# A minibinder against Dinghuibacter 7,8-dihydroneopterin aldolase

The target was 7,8-dihydroneopterin aldolase from Dinghuibacter.

Target sequence: MTIHLENLRFYGYHGLYVHEQKLGAWFELDVSLEWPDPDRPIRHLHETVNYVAVYDLVKARMALPEELLETLAMEMAHLLKDHFPQLSGVGIRVTKINPPLLNFQGTVAVEYRKSF

Starting binder sequence: GKLLIQITIINLNDLDNVINITIVFDEDEEVEVVEVEDEDGDDVVVVVTPDLVGVRVPGAVQYFAAEPGGTQTAIARDLETGITYRITVSIEPL

Computed backbone of the complex, before any changes:
């Protein structure tokens, strides 16, 4: 079973440079969570991963500045595994929208995927 | 040397909301940070380095080259609310 939370947007202050840490940027977060399904159809909320709880956790973690997006993605994946021990896999993609690269039109993204 | 940096910020969704910021930046400094409030009490932050001028408005950020002798204009848009600002940066040597 896999749940996706896609195109989550947060204004955050992640980065190495003072201008990044003071000015911030929009970030996009994509989350994939994998776990073993039961040998029957899921019918009750307690049988699945609560995506509202997932959203609250990732929102809170995105609010804490990190110098490296790699660190943020790795810590996010372990945070979700710690809270949902049934997870067999976590994928995290963090995208910085409009990075402070002059004459640059695009995004910069880091993706981390971990199996447990 | 020193640079005179003049910034005009217009909220395109509220044209009476205009902010003017004047900064004298010493090119020998690594960074200067200036913080002001708009009419609604929201923060506007400017960071100046030898390479760039960065401007944060409520919910958005834009960057400009720290090049004297010109005027640069850009749009900054809050991706959550759609509120849009026009930012004009003029840089002259002192």
């Amino acid at each position: 079973m896999t749940i996706h939370l896609e195109n989550l947007r947060f204004y955050g202050y992640h980065g190495l440079y003072v201008h990044e840490q003071k000015l911030g940027a929009w970030f996009e977060l994509d989350v994939s969570l994998e776990w073993p399904d039961p040998d029957r159809p899921i019918r009750h909320l307690h049988e699945t991963v609560n995506y509202v709880a997932v959203y609250d956790l990732v929102k809170a973690r995105m609010a804490l500045p990190e110098e490296l997006l790699e660190t943020l993605a790795m810590e996010m994946a372990h945070l979700l595994k710690d809270h949902f021990p049934q997870l067999s896999g976590v994928g995290i993609r963090v995208t910085k929208i409009n990075p402070p690269l002059l004459n640059f039109q695009g995004t910069v993204a880091v993706e981390y995927r971990k199996s447990f | 040397g020193k640079l005179l940096i003049q910034i005009t910020i217009i909220n395109l969704n509220d044209l009476d909301n205009v902010i003017n910021i004047t900064i004298v930046f010493d090119e020998d400094e690594e960074v200067e940070v200036v913080e002001v409030e708009d009419e609604d009490g929201d923060d506007v932050v400017v960071v100046v380095t030898p390479d760039l001028v960065g401007v944060r408005v409520p919910g958005a950020v834009q960057y400009f080259a720290a090049e004297p002798g010109g005027t640069q204009t850009a749009i900054a848009r809050d991706l959550e609310t759609g509120i849009t600002y026009r930012i004009t940066v003029s840089i002259e040597p002192l």

All structures and outcomes here came from computation, so they are predictions and not measurements of binding.

## The patch around target His19

The first step put tyrosine in place of binder Leu52, and the variant seemed, in the prediction, to bind less strongly than the starting design. The leucine, on strand 5, lay against target His19 and Leu102. Tyrosine kept both and added a hydrogen bond to His19, but binder Val61 lost its backbone hydrogen bond to target Asn98, and binder Leu79 left target Ile97. Accommodating the larger ring may have cost more than it gained.

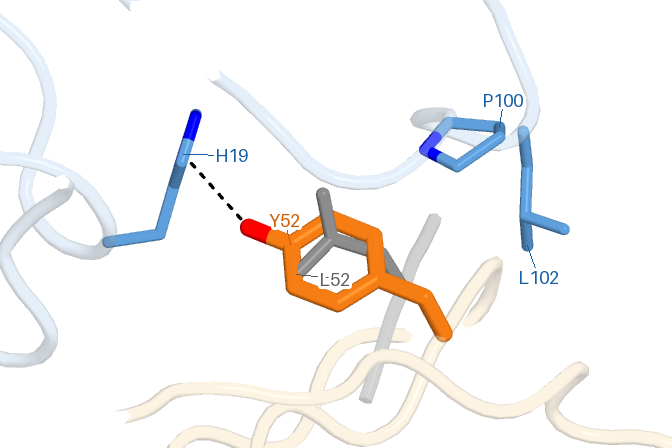
Tyrosine in place of binder Leu52 near target His19, Pro100 and Leu102, with the old side chain gray, the new one orange and target residues blue. These views use one predicted model apiece and draw its polar contacts as dashes; a bond that most other predictions lack is treated as absent in the text.

Step 2 gave the binder asparagine in place of Tyr63, methionine in place of Ala65, valine in place of Asp78 and tyrosine in place of Leu79. The set was predicted to be very unfavorable to binding, and no reliable complex emerged. Tyr63 had covered target His19, Leu23 and Pro100, which a small amide could hardly do, though any of the substitutions might have contributed.

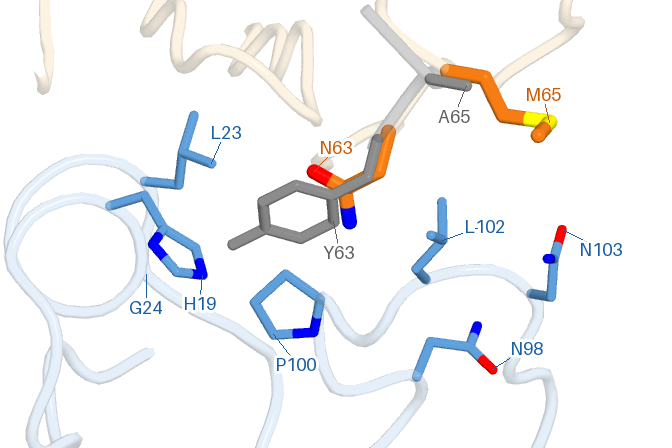
Asparagine in place of binder Tyr63 and methionine in place of Ala65, near target His19, Leu23, Pro100 and Leu102.

In step 3, tyrosine in place of binder Val31 left predicted potency about equal. The valine, in a loop, only grazed target Val18. The ring made proper contact with it, but that evidently counted for little alone.

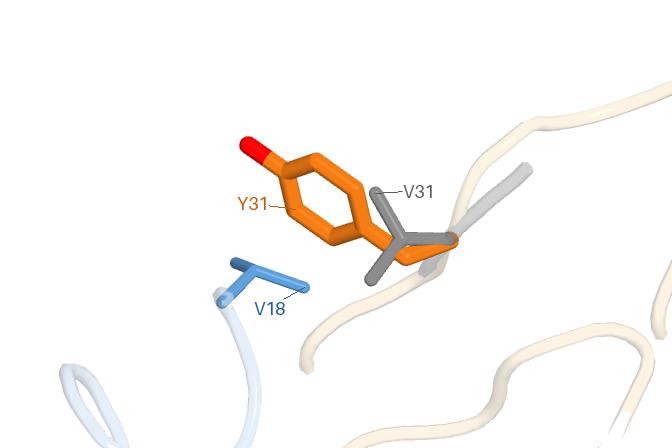
Tyrosine in place of binder Val31, beside target Val18.

Step 4 again put tyrosine in place of binder Val31, now with glutamate in place of Val45, methionine in place of Leu52 and histidine in place of Gly59. The modelled interface became stronger, and this became the working design.

Met52 kept the leucine's partners, reached target Pro100 and made a backbone hydrogen bond to target His19, as did binder Val47. His59 retained the glycine's backbone bond to target Trp26 and laid its ring against that residue and target Tyr11. Tyr31 met target Val18, while Glu45 stayed against target Leu23. A flexible methionine may have let the binder settle around His19, but the gain belonged to the whole set.

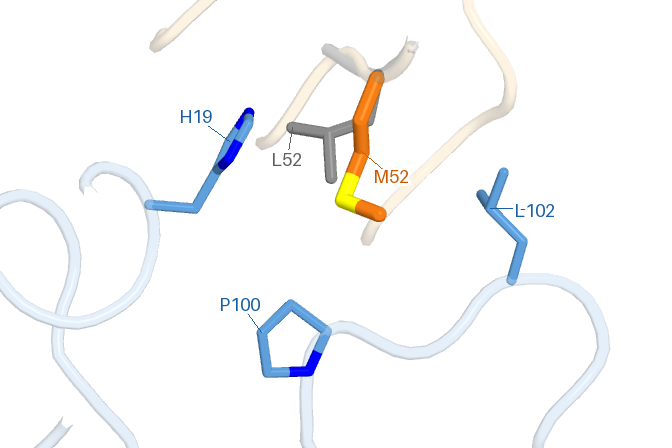
Methionine in place of binder Leu52, among target His19, Pro100 and Leu102.

## Loops and strands around target Leu23 and His19

Step 5 put alanine in place of binder Pro68, and the variant was predicted to bind less strongly than the working design. Neither residue made a lasting target contact, yet binder Val61 left target Leu23 and binder Arg56 lost a hydrogen bond to that leucine's backbone. The proline may have helped indirectly by shaping its loop.

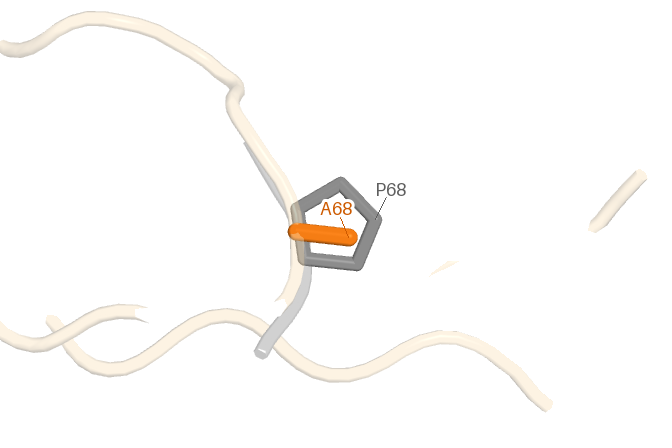
Alanine in place of binder Pro68, with no target residue near enough to draw.

In step 6 the binder took aspartate in place of Glu45, leucine in place of Thr49, threonine in place of Met52 and asparagine in place of Asp78. Together these appeared unfavorable to predicted binding. The short Thr52 gave up target His19 and Pro100 and only brushed Leu102, while Asp45 scarcely reached target Leu23. Leu49 still met target His19, and position 78 remained marginal. Lost reach was a plausible explanation.

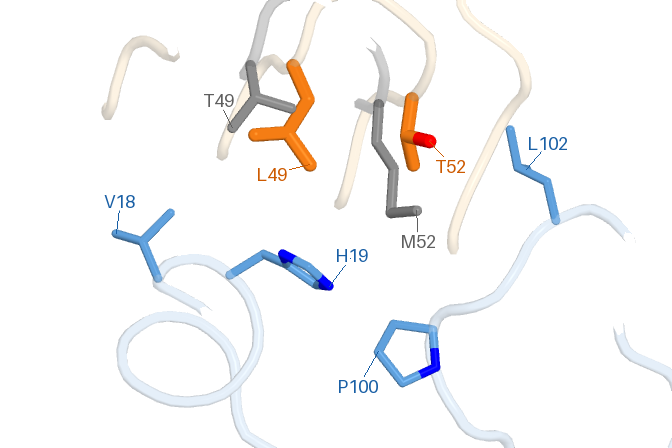
Threonine in place of binder Met52 and leucine in place of Thr49, near target Val18, His19, Pro100 and Leu102.

Step 7 placed leucine in place of binder Tyr31, tryptophan in place of Glu45, asparagine in place of Val61 and tyrosine in place of Leu79, making the binder far less potent in the prediction. Val61 had supplied nonpolar contact with target Tyr11 and Leu23 and a backbone bond to Asn98. Asparagine instead hydrogen-bonded to target Tyr11 and the Gly24 backbone, while Trp45 leaned on target Lys22. The binder shifted and lost its backbone bonds to target His19, so the new polar contacts apparently came with a poorer overall fit.

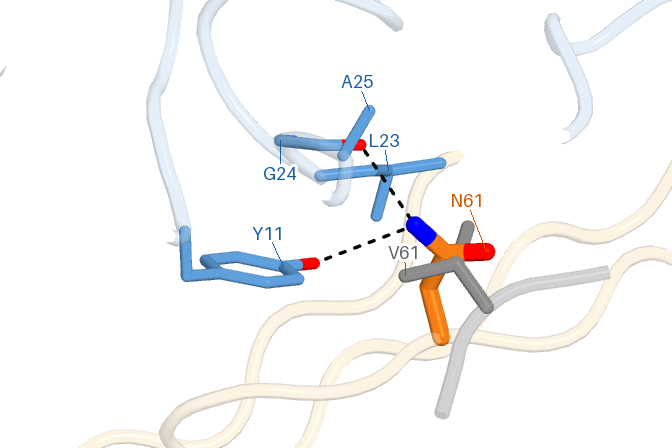
Asparagine in place of binder Val61, near target Tyr11, Leu23 and Gly24.

Step 8 introduced threonine in place of binder Val47, glutamate in place of Met52, histidine in place of Leu79 and lysine in place of Glu80. The predicted interface became much weaker, with no trustworthy placement of the binder. Val47 had nestled against target Val18, His19, Lys22 and Leu23, and residues 79 and 80 against target Trp26. Polar groups at the formerly hydrophobic positions would be costly to bury, which may account for the result.

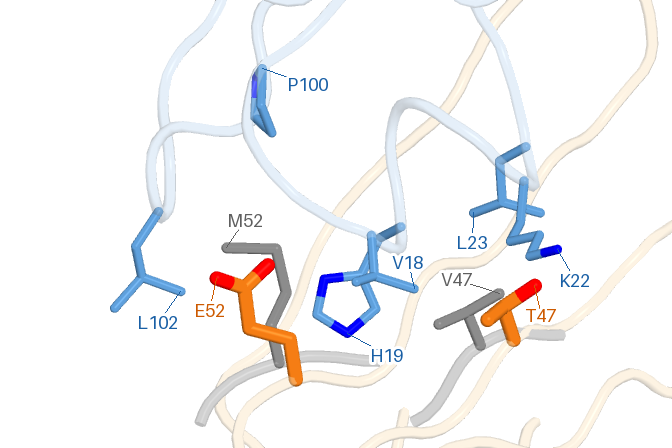
Threonine in place of binder Val47 and glutamate in place of Met52, near target His19, Leu23 and Leu102.

The step 9 variant had valine in place of binder Tyr31, serine in place of Met52, serine in place of Gly54 and arginine in place of Asp78. It was predicted to bind far less strongly, and its position on the target was uncertain. Serine could not be expected to span target His19, Pro100 and Leu102 as methionine had. Gly54 also lay close to target His19 and Leu23, where an added side chain might intrude.

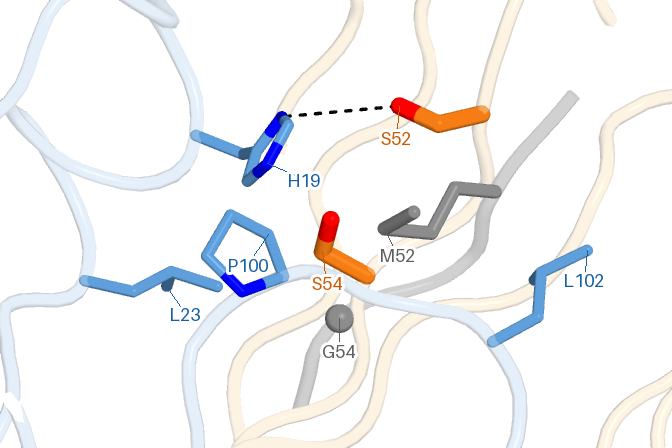
Serines in place of binder Met52 and Gly54, near target His19, Leu23, Pro100 and Leu102.

Step 10 combined tryptophan in place of binder Met52, phenylalanine in place of His59, asparagine in place of Gln62 and tryptophan in place of Glu80. This was strongly unfavorable to computed binding and yielded no dependable complex. The indole at 52 may have been too bulky, echoing the earlier tyrosine, but new rings at 59 and 80 could also have crowded target Trp26.

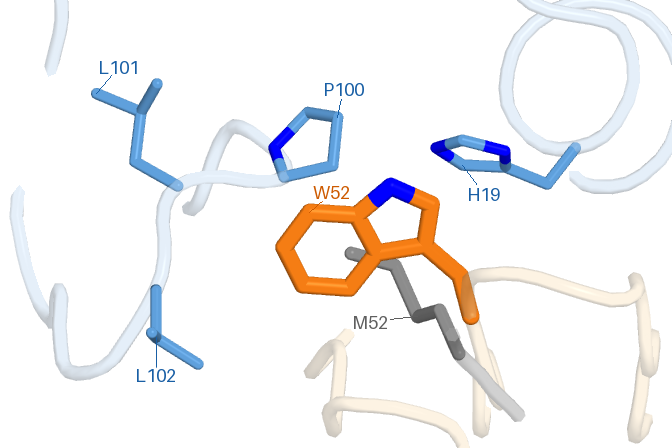
Tryptophan in place of binder Met52, near target His19, Pro100 and Leu102.

## Binder strand 6 and its flanking loops

In step 11, proline in place of binder Ala66 greatly reduced predicted potency. Neither residue held a contact with the target, but binder Val47 and Met52 lost their backbone bonds to target His19, and binder Thr49 came away from it too. Proline restricts the backbone and lacks an amide hydrogen, so it may have distorted the loop after strand 6.

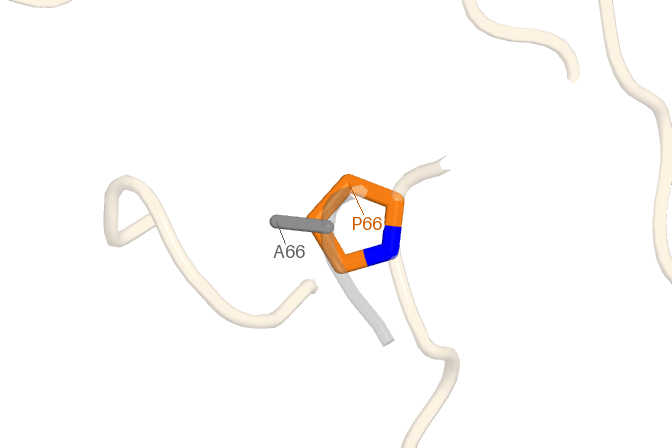
Proline in place of binder Ala66, with no target residue within drawing distance.

With glutamine in place of binder Tyr63 in step 12, the modelled interface became far weaker, and the binder could not be placed reliably. The tyrosine had rested against target His19, Pro99 and Pro100. Aromatic faces pair well with proline and histidine rings, and a flexible amide presumably offered no equivalent. This lone substitution also suggested that losing Tyr63 could have sufficed to explain step 2.

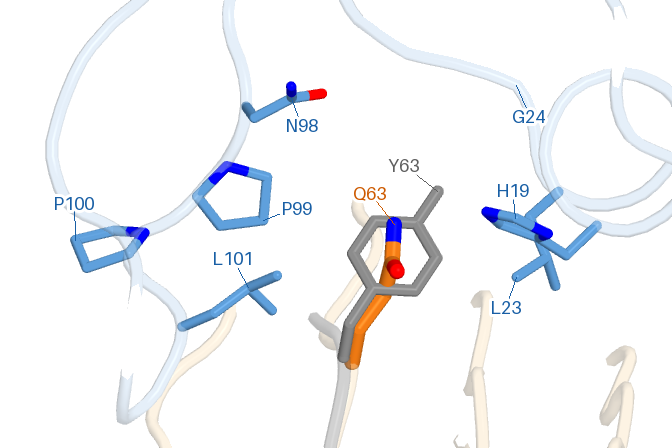
Glutamine in place of binder Tyr63, near target His19, Pro99 and Pro100.

Step 13 put glycine in place of binder Pro58. The variant was predicted to bind more strongly and became the working design. Neither residue had a persistent target contact, and binder Arg56 actually lost its hydrogen bond to the backbone of target Leu23. The contacts did not explain the gain, though glycine may have relaxed the loop carrying binder His59.

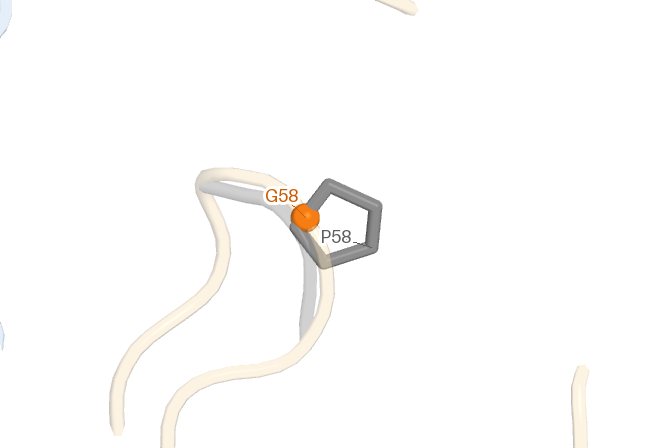
Glycine in place of binder Pro58, with no target residue close enough to show.

Step 14 brought phenylalanine in place of binder Tyr31, isoleucine in place of Met52, isoleucine in place of Arg56 and alanine in place of Val61. The combination looked very unfavorable to predicted binding and gave no credible pose. Arg56 and Val61 had both lain against target Tyr11 and Leu23, so shortening them together may have uncovered that patch. Branched isoleucine might also have fitted poorly where methionine had reached target Tyr17, His19, Pro100 and Leu102.

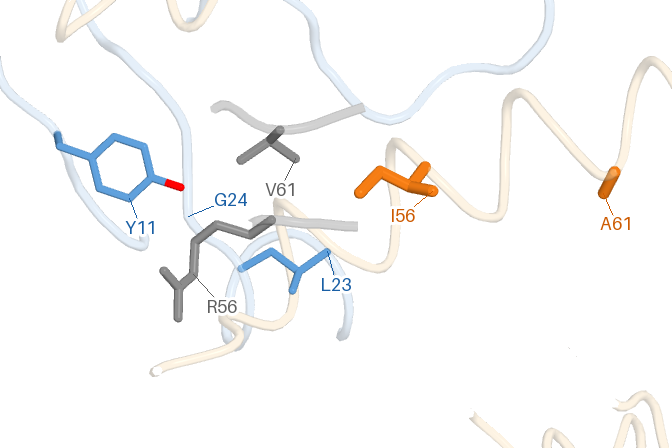
Alanine in place of binder Val61 and isoleucine in place of Arg56, laid onto the earlier design's pose near target Tyr11, Leu23 and Gly24.

## The target helix and neighboring Trp26

In step 15, isoleucine in place of binder Glu45 left the binder about equally potent by prediction, and Glu45 was retained. Both side chains rested on target Leu23, suggesting that this contact needed some aliphatic surface and no particular charge. Binder Arg56 gained hydrogen bonds to target Tyr13 and the Leu23 backbone, while binder Val61 left target Tyr11.

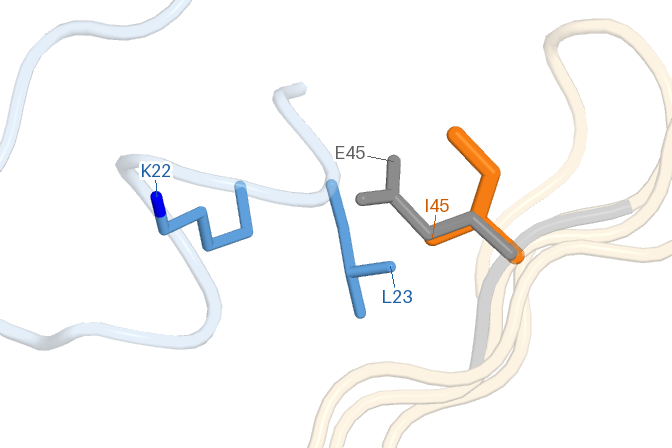
Isoleucine in place of binder Glu45, beside target Lys22 and Leu23.

With isoleucine in place of binder Gly54 in step 16, the predicted interface became much weaker. Isoleucine pressed against target His19 and Leu23, which glycine had only skimmed. However, binder Val47 lost target Val18 and Lys22 and its backbone bond to His19. The added side chain probably acted as a wedge, holding the binder off the helix.

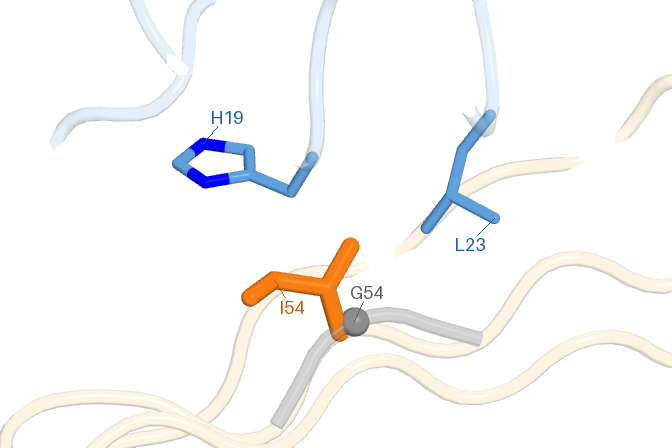
Isoleucine in place of binder Gly54, against target His19 and Leu23.

Step 17 put leucine in place of binder His59. This variant seemed to bind about as strongly in the model, and histidine stayed. Leucine preserved the contacts with target Tyr11 and Trp26 and the backbone bond to Trp26, so the imidazole itself appeared dispensable.

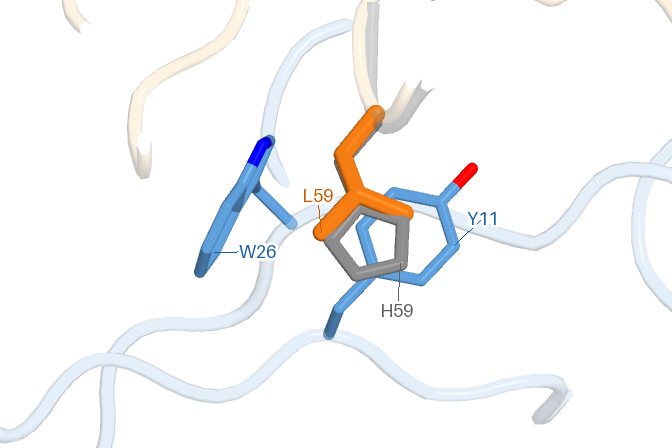
Leucine in place of binder His59, beside target Tyr11 and Trp26.

Step 18 used asparagine in place of binder Tyr31, isoleucine in place of Val47, isoleucine in place of Phe64 and serine in place of Asp78, a set predicted to be highly unfavorable to binding. Asn31 hardly reached target Val18, and Ile47 lost target Lys22 and the backbone bond to His19. The backbone bonds from binder Met52 to target His19 and binder Val61 to target Asn98 also went. New salt bridges from binder Glu35 and Glu45 to target Lys22 evidently did not compensate.

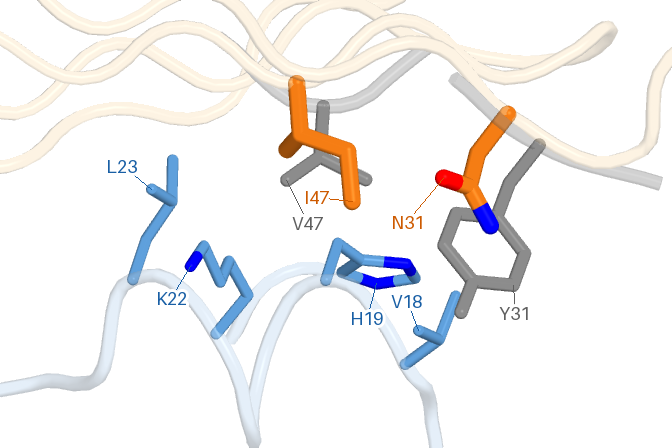
Isoleucine in place of binder Val47 and asparagine in place of Tyr31, near target Val18, His19, Lys22 and Leu23.

In step 19, glutamate in place of binder Val33, phenylalanine in place of Glu45, leucine in place of Tyr63 and tyrosine in place of Leu79 lowered predicted potency sharply. Glu33 formed a salt bridge with target Lys22, and Phe45 lay against that lysine instead of target Leu23. Leu63 kept target His19 and Pro100 but missed Pro99, while Tyr79 stayed on target Trp26. Binder Tyr31 and Val47 both left target Val18, and Val47 lost its backbone bond to His19, again suggesting a loosened grip on the helix.

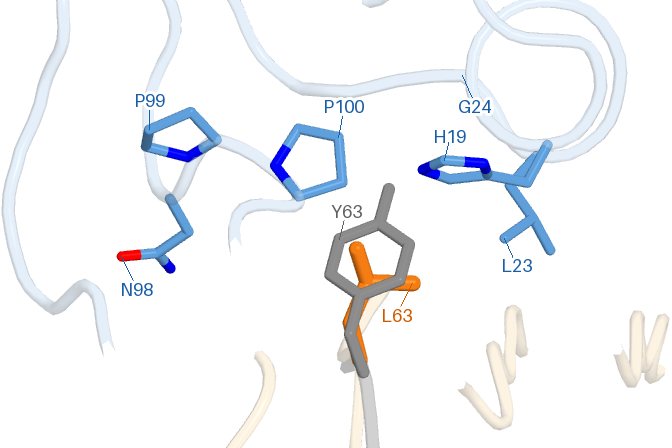
Leucine in place of binder Tyr63, near target His19, Pro99 and Pro100.

## What the target wants from a binder

The best design came from step 13 and carried Tyr31, Glu45, Met52, Gly58 and His59 as its changes from the start. It was predicted to bind far better than the starting design, with a confidently modelled interface.

Final binder sequence: GKLLIQITIINLNDLDNVINITIVFDEDEEYEVVEVEDEDGDDVEVVVTPDMVGVRVGHAVQYFAAEPGGTQTAIARDLETGITYRITVSIEPL

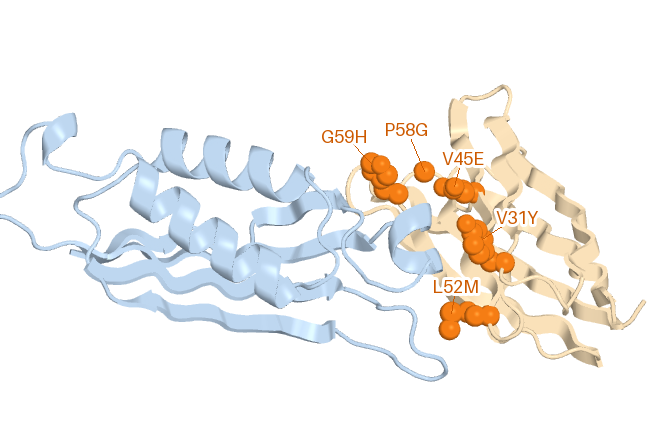
The final complex, with the target pale blue, the binder pale orange and side chains that differ from the start as orange spheres.

The predictions favored a close fit around target His19, held by backbone hydrogen bonds from binder positions 47 and 52. That fit went with a compact valine at 47, a long, flexible methionine at 52 reaching target Pro100 and Leu102, and glycine at 54 to leave room. An aromatic ring at binder 63, against target His19, Pro99 and Pro100, had particularly direct support. Binder Arg56 and Val61 covered target Tyr11 and Leu23, and Leu79 and Glu80 met target Trp26, although these were only changed in combinations.

The models allowed more choice at binder 45 (glutamate or isoleucine), 59 (histidine or leucine) and 31 (valine or tyrosine). In loops away from direct contact, they favored glycine at 58 and proline at 68. They argued against proline at 66, bulk at 54, an amide at 63 and, less cleanly, large rings or short polar residues at 52. Extra salt bridges to target Lys22 never made up for a poorer predicted fit around His19.